Biochemist: The target is a CdiI immunity protein domain-containing protein, with this sequence: MGASIFFRRDETIEKPEDRLTSAFIHSSYWDALGDLLDAVFLPDYPQLHEIIKSEEGEYLKFYSFIELDKADFNHAVKLIRDYIAKQQNPTKWQQMANVVWEDVAKPYIIQDKRYQPD

The starting nanobody, numbered sequentially along its chain, is: DVQLVESGGGLVQAGGSLRLSCAASGFTSGSLREYWGRQAPGKGREWVSDIDVPGSNGYYASSVKGRFTISRDNAKNTLYLQMNNLKPEDTALYYCVKVVLISGRLKVVWGQGTQVTVSS

Predicted complex (target, then binder):
């Protein structure tokens, strides 16, 4: 079964199918990222959580950063980055999630037209 | 409104083959992933296969690997499932699912399904 993370590409690309992209990862790493998203968003940002880790996405094995508006996108990215930076002695499970974020997701995030580095 | 229509189901003897199709009407944006699932009588939904758009390699449940092949016709935007060496346990309602972008929103669209019945 494919385990996916969906990202937006440049909206000025003429073909709609080329405006979307995804990363495919091992399901255990995908599950670890899911637990990170829960930890980051569920306490105070359940609306961001529902967009990124939707019920249908959990069933079909995808998370999505596509539907966030620019403000929410940058807020979500900041919250994830800050959460990881504050980890002390991350568990092996947390380390797996961090690898996915840093090595798989972030390259797409920083190329996203919504992205604003702080 | 986007609607998915499956076709190609029917009654077939064990060892036979069927090719399922899934066509979209009202489709206006790109698709991210496309899936085949099935539901046997009295059982829950079972994931069967999925494929990335534009259709590189497919992924399969162990129960169908080597017998079923997922593919796409990108020009027709149509998803296929070639089912070979069918067994009675493959009897189910087969449905497609597409994750699409419609008017800037991500939508998961479910087909109504097509019945496959495999007799021994």

Structural biologist: All the structures and binding effects described here are computed predictions, not laboratory measurements.

Biochemist: What happens in the first step, V99Q in the binder's CDR3?

Structural biologist: It is predicted to impair binding severely. V99 rests against the target's F6 and F62, aromatic residues on its strands, and with glutamine the model cannot place the binder reliably. Burying a polar amide against those rings is probably costly. The starting design remains the running best.

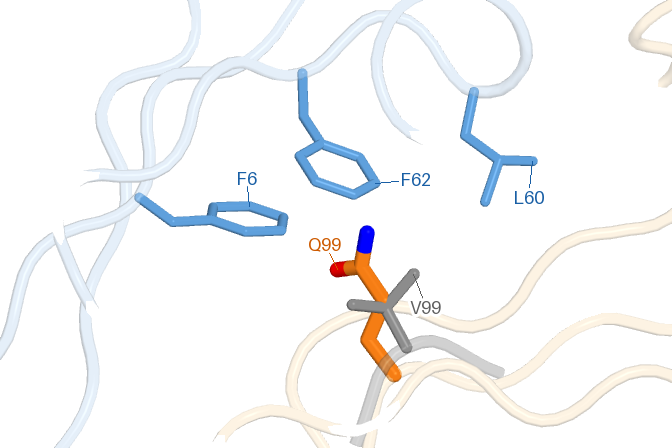
V99Q, with the old side chain in gray, the new one in orange, and target F6, L60 and F62 in blue. Each close-up shows one of several predicted models, with close polar atoms joined by dashes; the text counts only contacts that most of the models share.

Biochemist: What about L106V, in the same loop?

Structural biologist: That is computed to be favorable and is carried forward. Leucine contacts target F6, I66 and E67. Valine exchanges F6 for F62 and keeps the others, including a backbone hydrogen bond to E67. Elsewhere, binder R33 gains packing and a hydrogen bond with target S4. The shorter hydrophobic side chain may let the surfaces settle together more comfortably.

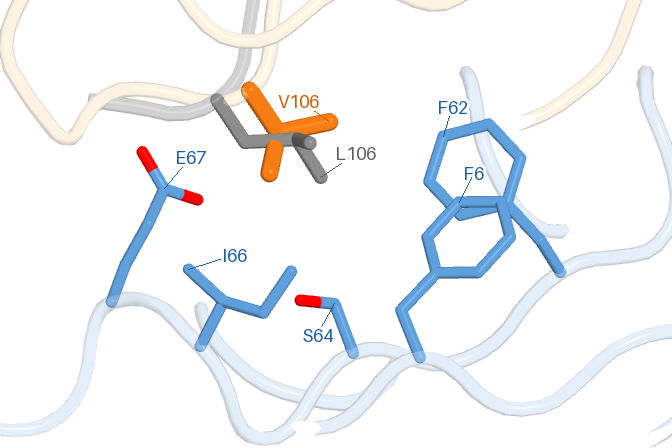
L106V with target F6, F62, S64, I66 and E67.

Biochemist: And G104N, nearby in CDR3?

Structural biologist: Predicted binding is stronger, so G104N joins L106V in the running best. Glycine only grazes target I66 and E67, whereas asparagine lies against target R8. A polar side chain plausibly suits that charged neighbor and adds surface that glycine lacks. The gain comes even though binder R33 loses its packing against target S4.

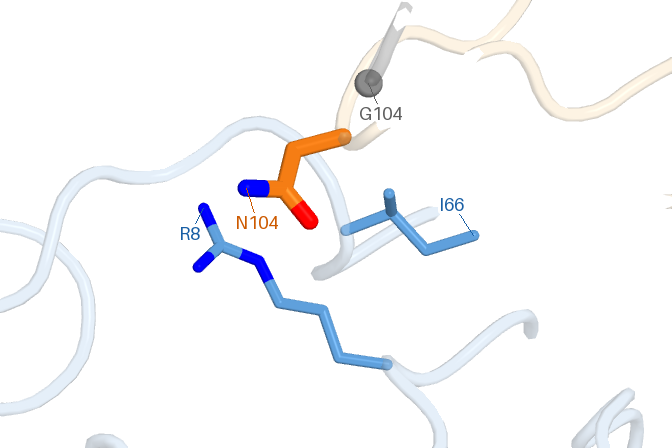
G104N with target R8 and I66.

Biochemist: How do G30I in CDR1 and N57Y in CDR2 fare together?

Structural biologist: Predicted binding is about the same, and neither is kept. Isoleucine reaches target P16 and L20, where glycine has no lasting contact, while position 57 stays unengaged with either side chain. Binder Y59 also picks up target M1, and binder L101 picks up target L20. Extra hydrophobic contact evidently does not guarantee a better prediction.

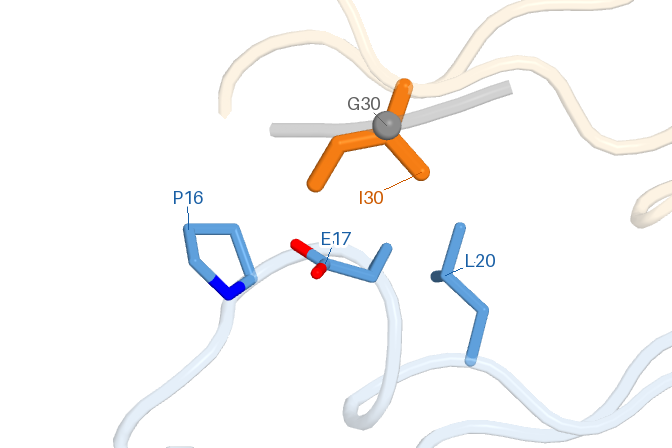
G30I with target P16, E17 and L20.

Biochemist: What does the CDR3 replacement R105K do?

Structural biologist: It is computed to be neutral, leaving the running best as it is. Arginine and lysine both just brush target E67, though binder L101 gains a contact with target R9. Exchanging positive side chains at such a loosely engaged position probably changes little.

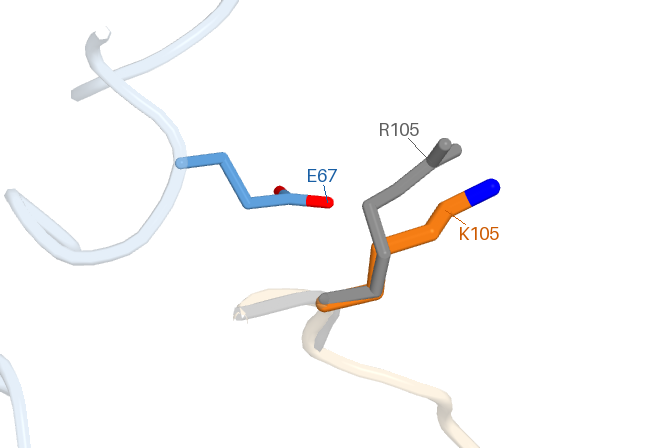
R105K beside target E67.

Biochemist: Suppose S29Y and G30I are combined in CDR1?

Structural biologist: By the model, that design is about as likely to bind, and the pair is dropped. Neither serine nor tyrosine at 29 holds on to the target. I30 again finds target P16 and L20, and binder Y59 again meets target M1. That patch is within reach, but covering it brings no evident benefit in either pairing.

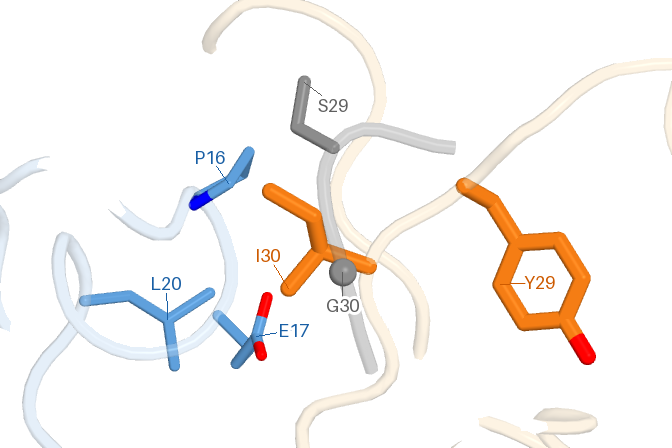
S29Y and G30I with target P16, E17 and L20.

Biochemist: What about N57Y by itself?

Structural biologist: Predicted binding is essentially unchanged, so asparagine stays. Neither residue makes a persistent target contact from this CDR2 position. A hydrogen bond appears between the backbone of binder S29 and target R9, without shifting the outcome.

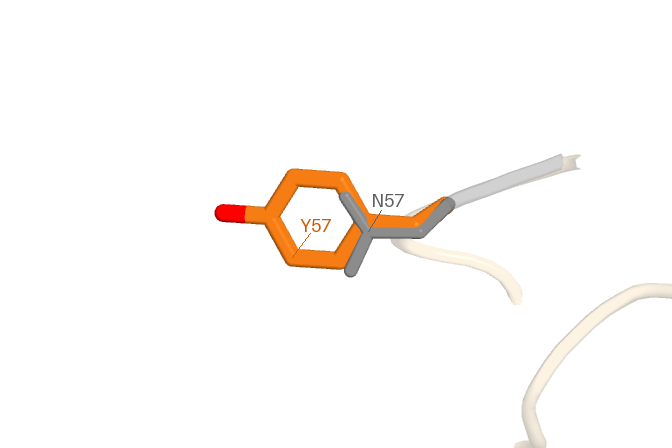
N57Y, with no target residue near enough to be drawn.

Biochemist: How does R33M in CDR1 turn out?

Structural biologist: It is computed to be unfavorable, and arginine is retained. R33 lies against target G2 and F24 and hydrogen bonds to target S4. Methionine keeps F24 and adds target F6, but loses G2 and the hydrogen bond. This site seems to call for both parts of arginine: a long stem for packing and a polar tip for hydrogen bonding.

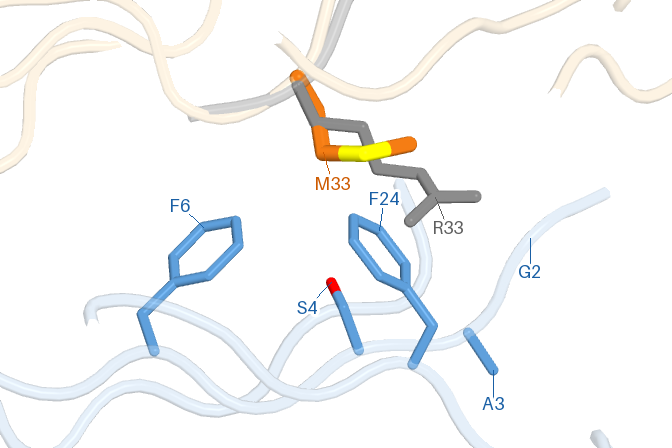
R33M with target G2, A3, S4, F6 and F24.

Biochemist: And V99M, back in CDR3?

Structural biologist: The design is far less likely to bind, by the model, so valine stays. In place of valine's fit against target F6 and F62, there is no dependable bound arrangement. Methionine is hydrophobic, so polarity cannot explain both this and the glutamine result. Both replacements are longer and more flexible than valine, suggesting a tight space that suits a compact, branched side chain.

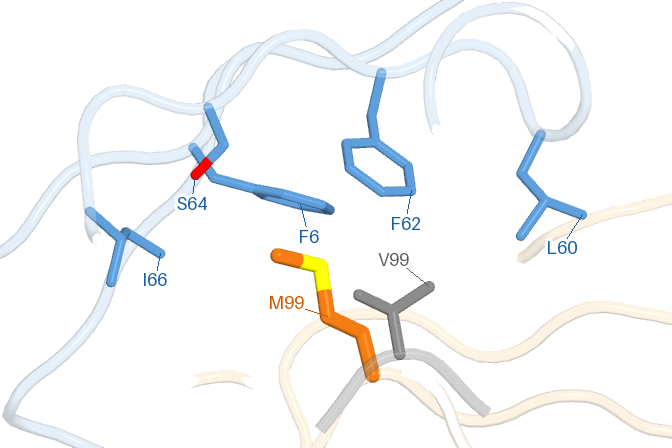
V99M with target F6, L60, F62, S64 and I66.

Biochemist: What comes of R105S in that loop?

Structural biologist: It has no clear effect on predicted binding and is not adopted. Serine forms a hydrogen bond to target E67, which arginine only skims. The new bond may offset a lost charge attraction, or, given that lysine is also neutral in effect, this position may simply matter little.

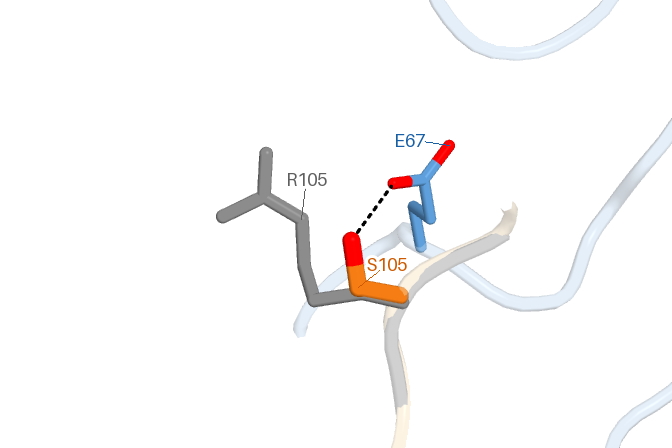
R105S beside target E67.

Biochemist: What about Y59R in the binder's CDR2?

Structural biologist: Predicted binding is much weaker, and the running best keeps tyrosine. Binder Y59 sits against target G2. Arginine contacts target F24 instead, and binder D50 loses its hydrogen bond to the G2 backbone. The ring may help hold the target's N-terminal segment where D50 can reach it, a job that a flexible, charged side chain would do poorly.

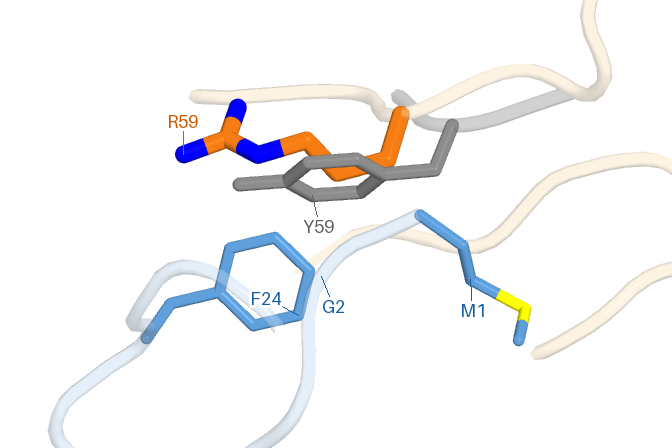
Binder Y59R with target M1, G2 and F24.

Biochemist: How does P54E, also in CDR2, compare with the running best?

Structural biologist: It is computed to be roughly equivalent and is left out. Proline has no stable contact, while glutamate rests on target T21 and hydrogen bonds to its backbone. Binder R33 also gains a hydrogen bond to the target's G2 backbone and a contact with target F6. The contacts do not explain why these additions bring no advantage.

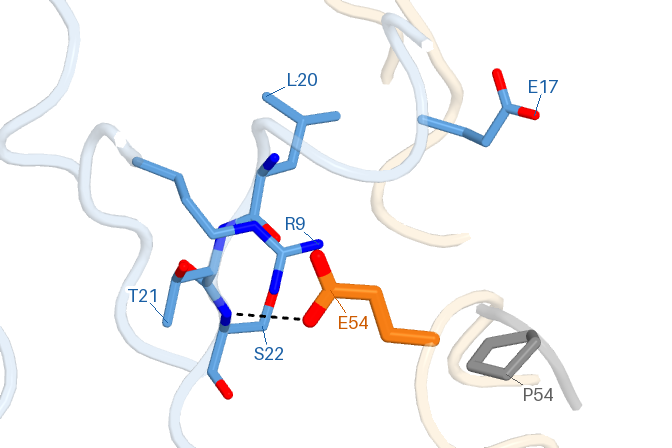
P54E with target R9, E17, L20, T21 and S22.

Biochemist: And V53I, next door?

Structural biologist: Predicted binding holds steady, so valine remains. It has no consistent partner on the target, and isoleucine only just reaches target F24. A little more hydrocarbon at the fringe of the interface probably buries too little surface to matter.

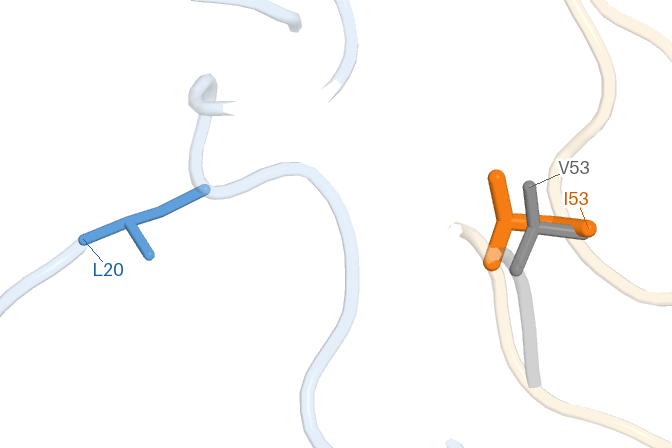
V53I with target L20.

Biochemist: What is the effect of V108K in CDR3?

Structural biologist: It is computed to be highly unfavorable and is discarded. V108 nestles among target E56, L60 and F62, and with lysine the model finds no convincing placement for the binder. Although E56 might look like a salt-bridge partner, L60 and F62 are hydrophobic. Lysine's charge, its length or both probably conflict with that setting.

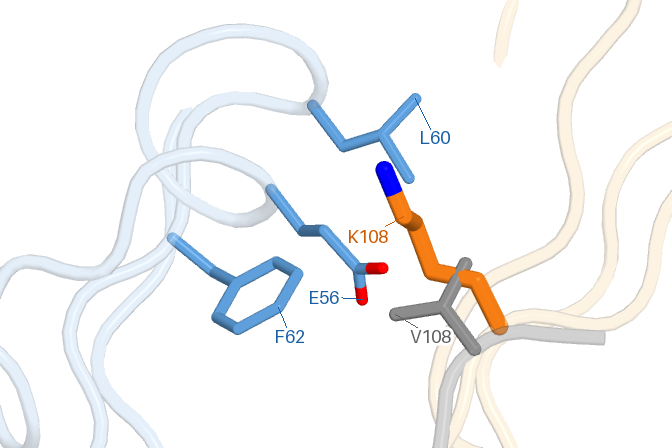
V108K with target E56, L60 and F62.

Biochemist: What happens with D50L in CDR2?

Structural biologist: This step is predicted to impair binding greatly, so aspartate stays. D50 hydrogen bonds to the backbone of target G2. Leucine's side chain cannot, and it makes only glancing contact with target M1 and G2. Binder Y59 also loses G2, although binder R33 gains target F6. Together with Y59R, this suggests that D50 and Y59 grip the target's N-terminus jointly, since replacing either disturbs the other's contact.

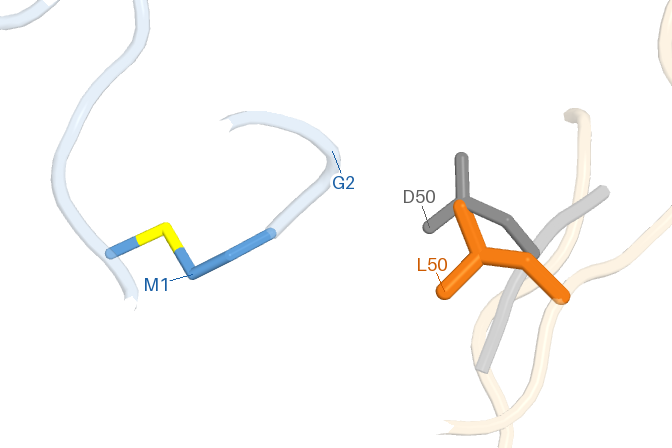
D50L with target M1 and G2.

Biochemist: And N57Y combined with G58I in CDR2?

Structural biologist: The pair is predicted to improve binding, and both enter the running best. Y57 now lies against target F24, where asparagine has no regular contact, while neither glycine nor isoleucine at 58 engages the target. Binder R33 gains a contact with target F6 and hydrogen bonds to the backbones of target G2 and L60, while binder L101 loses target I66.

Because N57Y alone is neutral on the same background, G58I appears to make the difference, perhaps by restricting the loop so that the tyrosine faces F24. No step has G58I alone, so whether it needs the tyrosine is unknown.

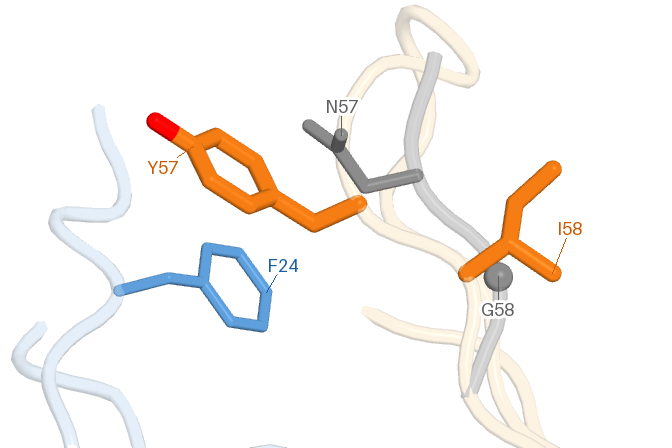
N57Y and G58I with target F24.

Biochemist: Which design is best overall?

Structural biologist: The one carrying N57Y, G58I, G104N and L106V. Its predicted binding is much stronger than that of the starting design, and its interface is modelled with confidence. Its sequence is: DVQLVESGGGLVQAGGSLRLSCAASGFTSGSLREYWGRQAPGKGREWVSDIDVPGSYIYYASSVKGRFTISRDNAKNTLYLQMNNLKPEDTALYYCVKVVLISNRVKVVWGQGTQVTVSS

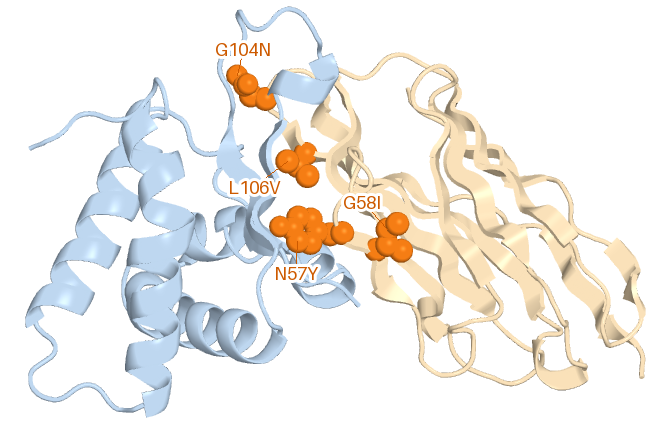
The final complex, with the target in pale blue, the binder in pale orange, and side chains that differ from the start as orange spheres.

Biochemist: So what does this target want from a binder?

Structural biologist: The predictions favor compact hydrophobic side chains against the target's F6, L60, F62 and I66. Valines at binder positions 99, 106 and 108 supply them, and the longer alternatives all fare worse. Around them, binder L32 and L101 cover target L20, binder Y35 and W47 meet target M1, and binder W110 rests on target Y59, though no step varies those positions.

Toward the target's N-terminus, the predictions favor specific hydrogen bonding. Binder R33 reaches target S4 and the backbones of target G2, L60 and K61, while binder D50 bonds to the G2 backbone with the binder's aromatic Y59 alongside. At the edges, they favor a polar N104 against target R8, and an aromatic Y57, accompanied by I58, against target F24.

Added contacts from binder positions 30, 53, 54 and 105 bring no clear predicted gain. The changes to avoid, by the model, are long or charged side chains at binder positions 99 and 108, hydrophobic replacements that remove the hydrogen bonds of R33 or D50, and trading the ring of binder Y59 for arginine.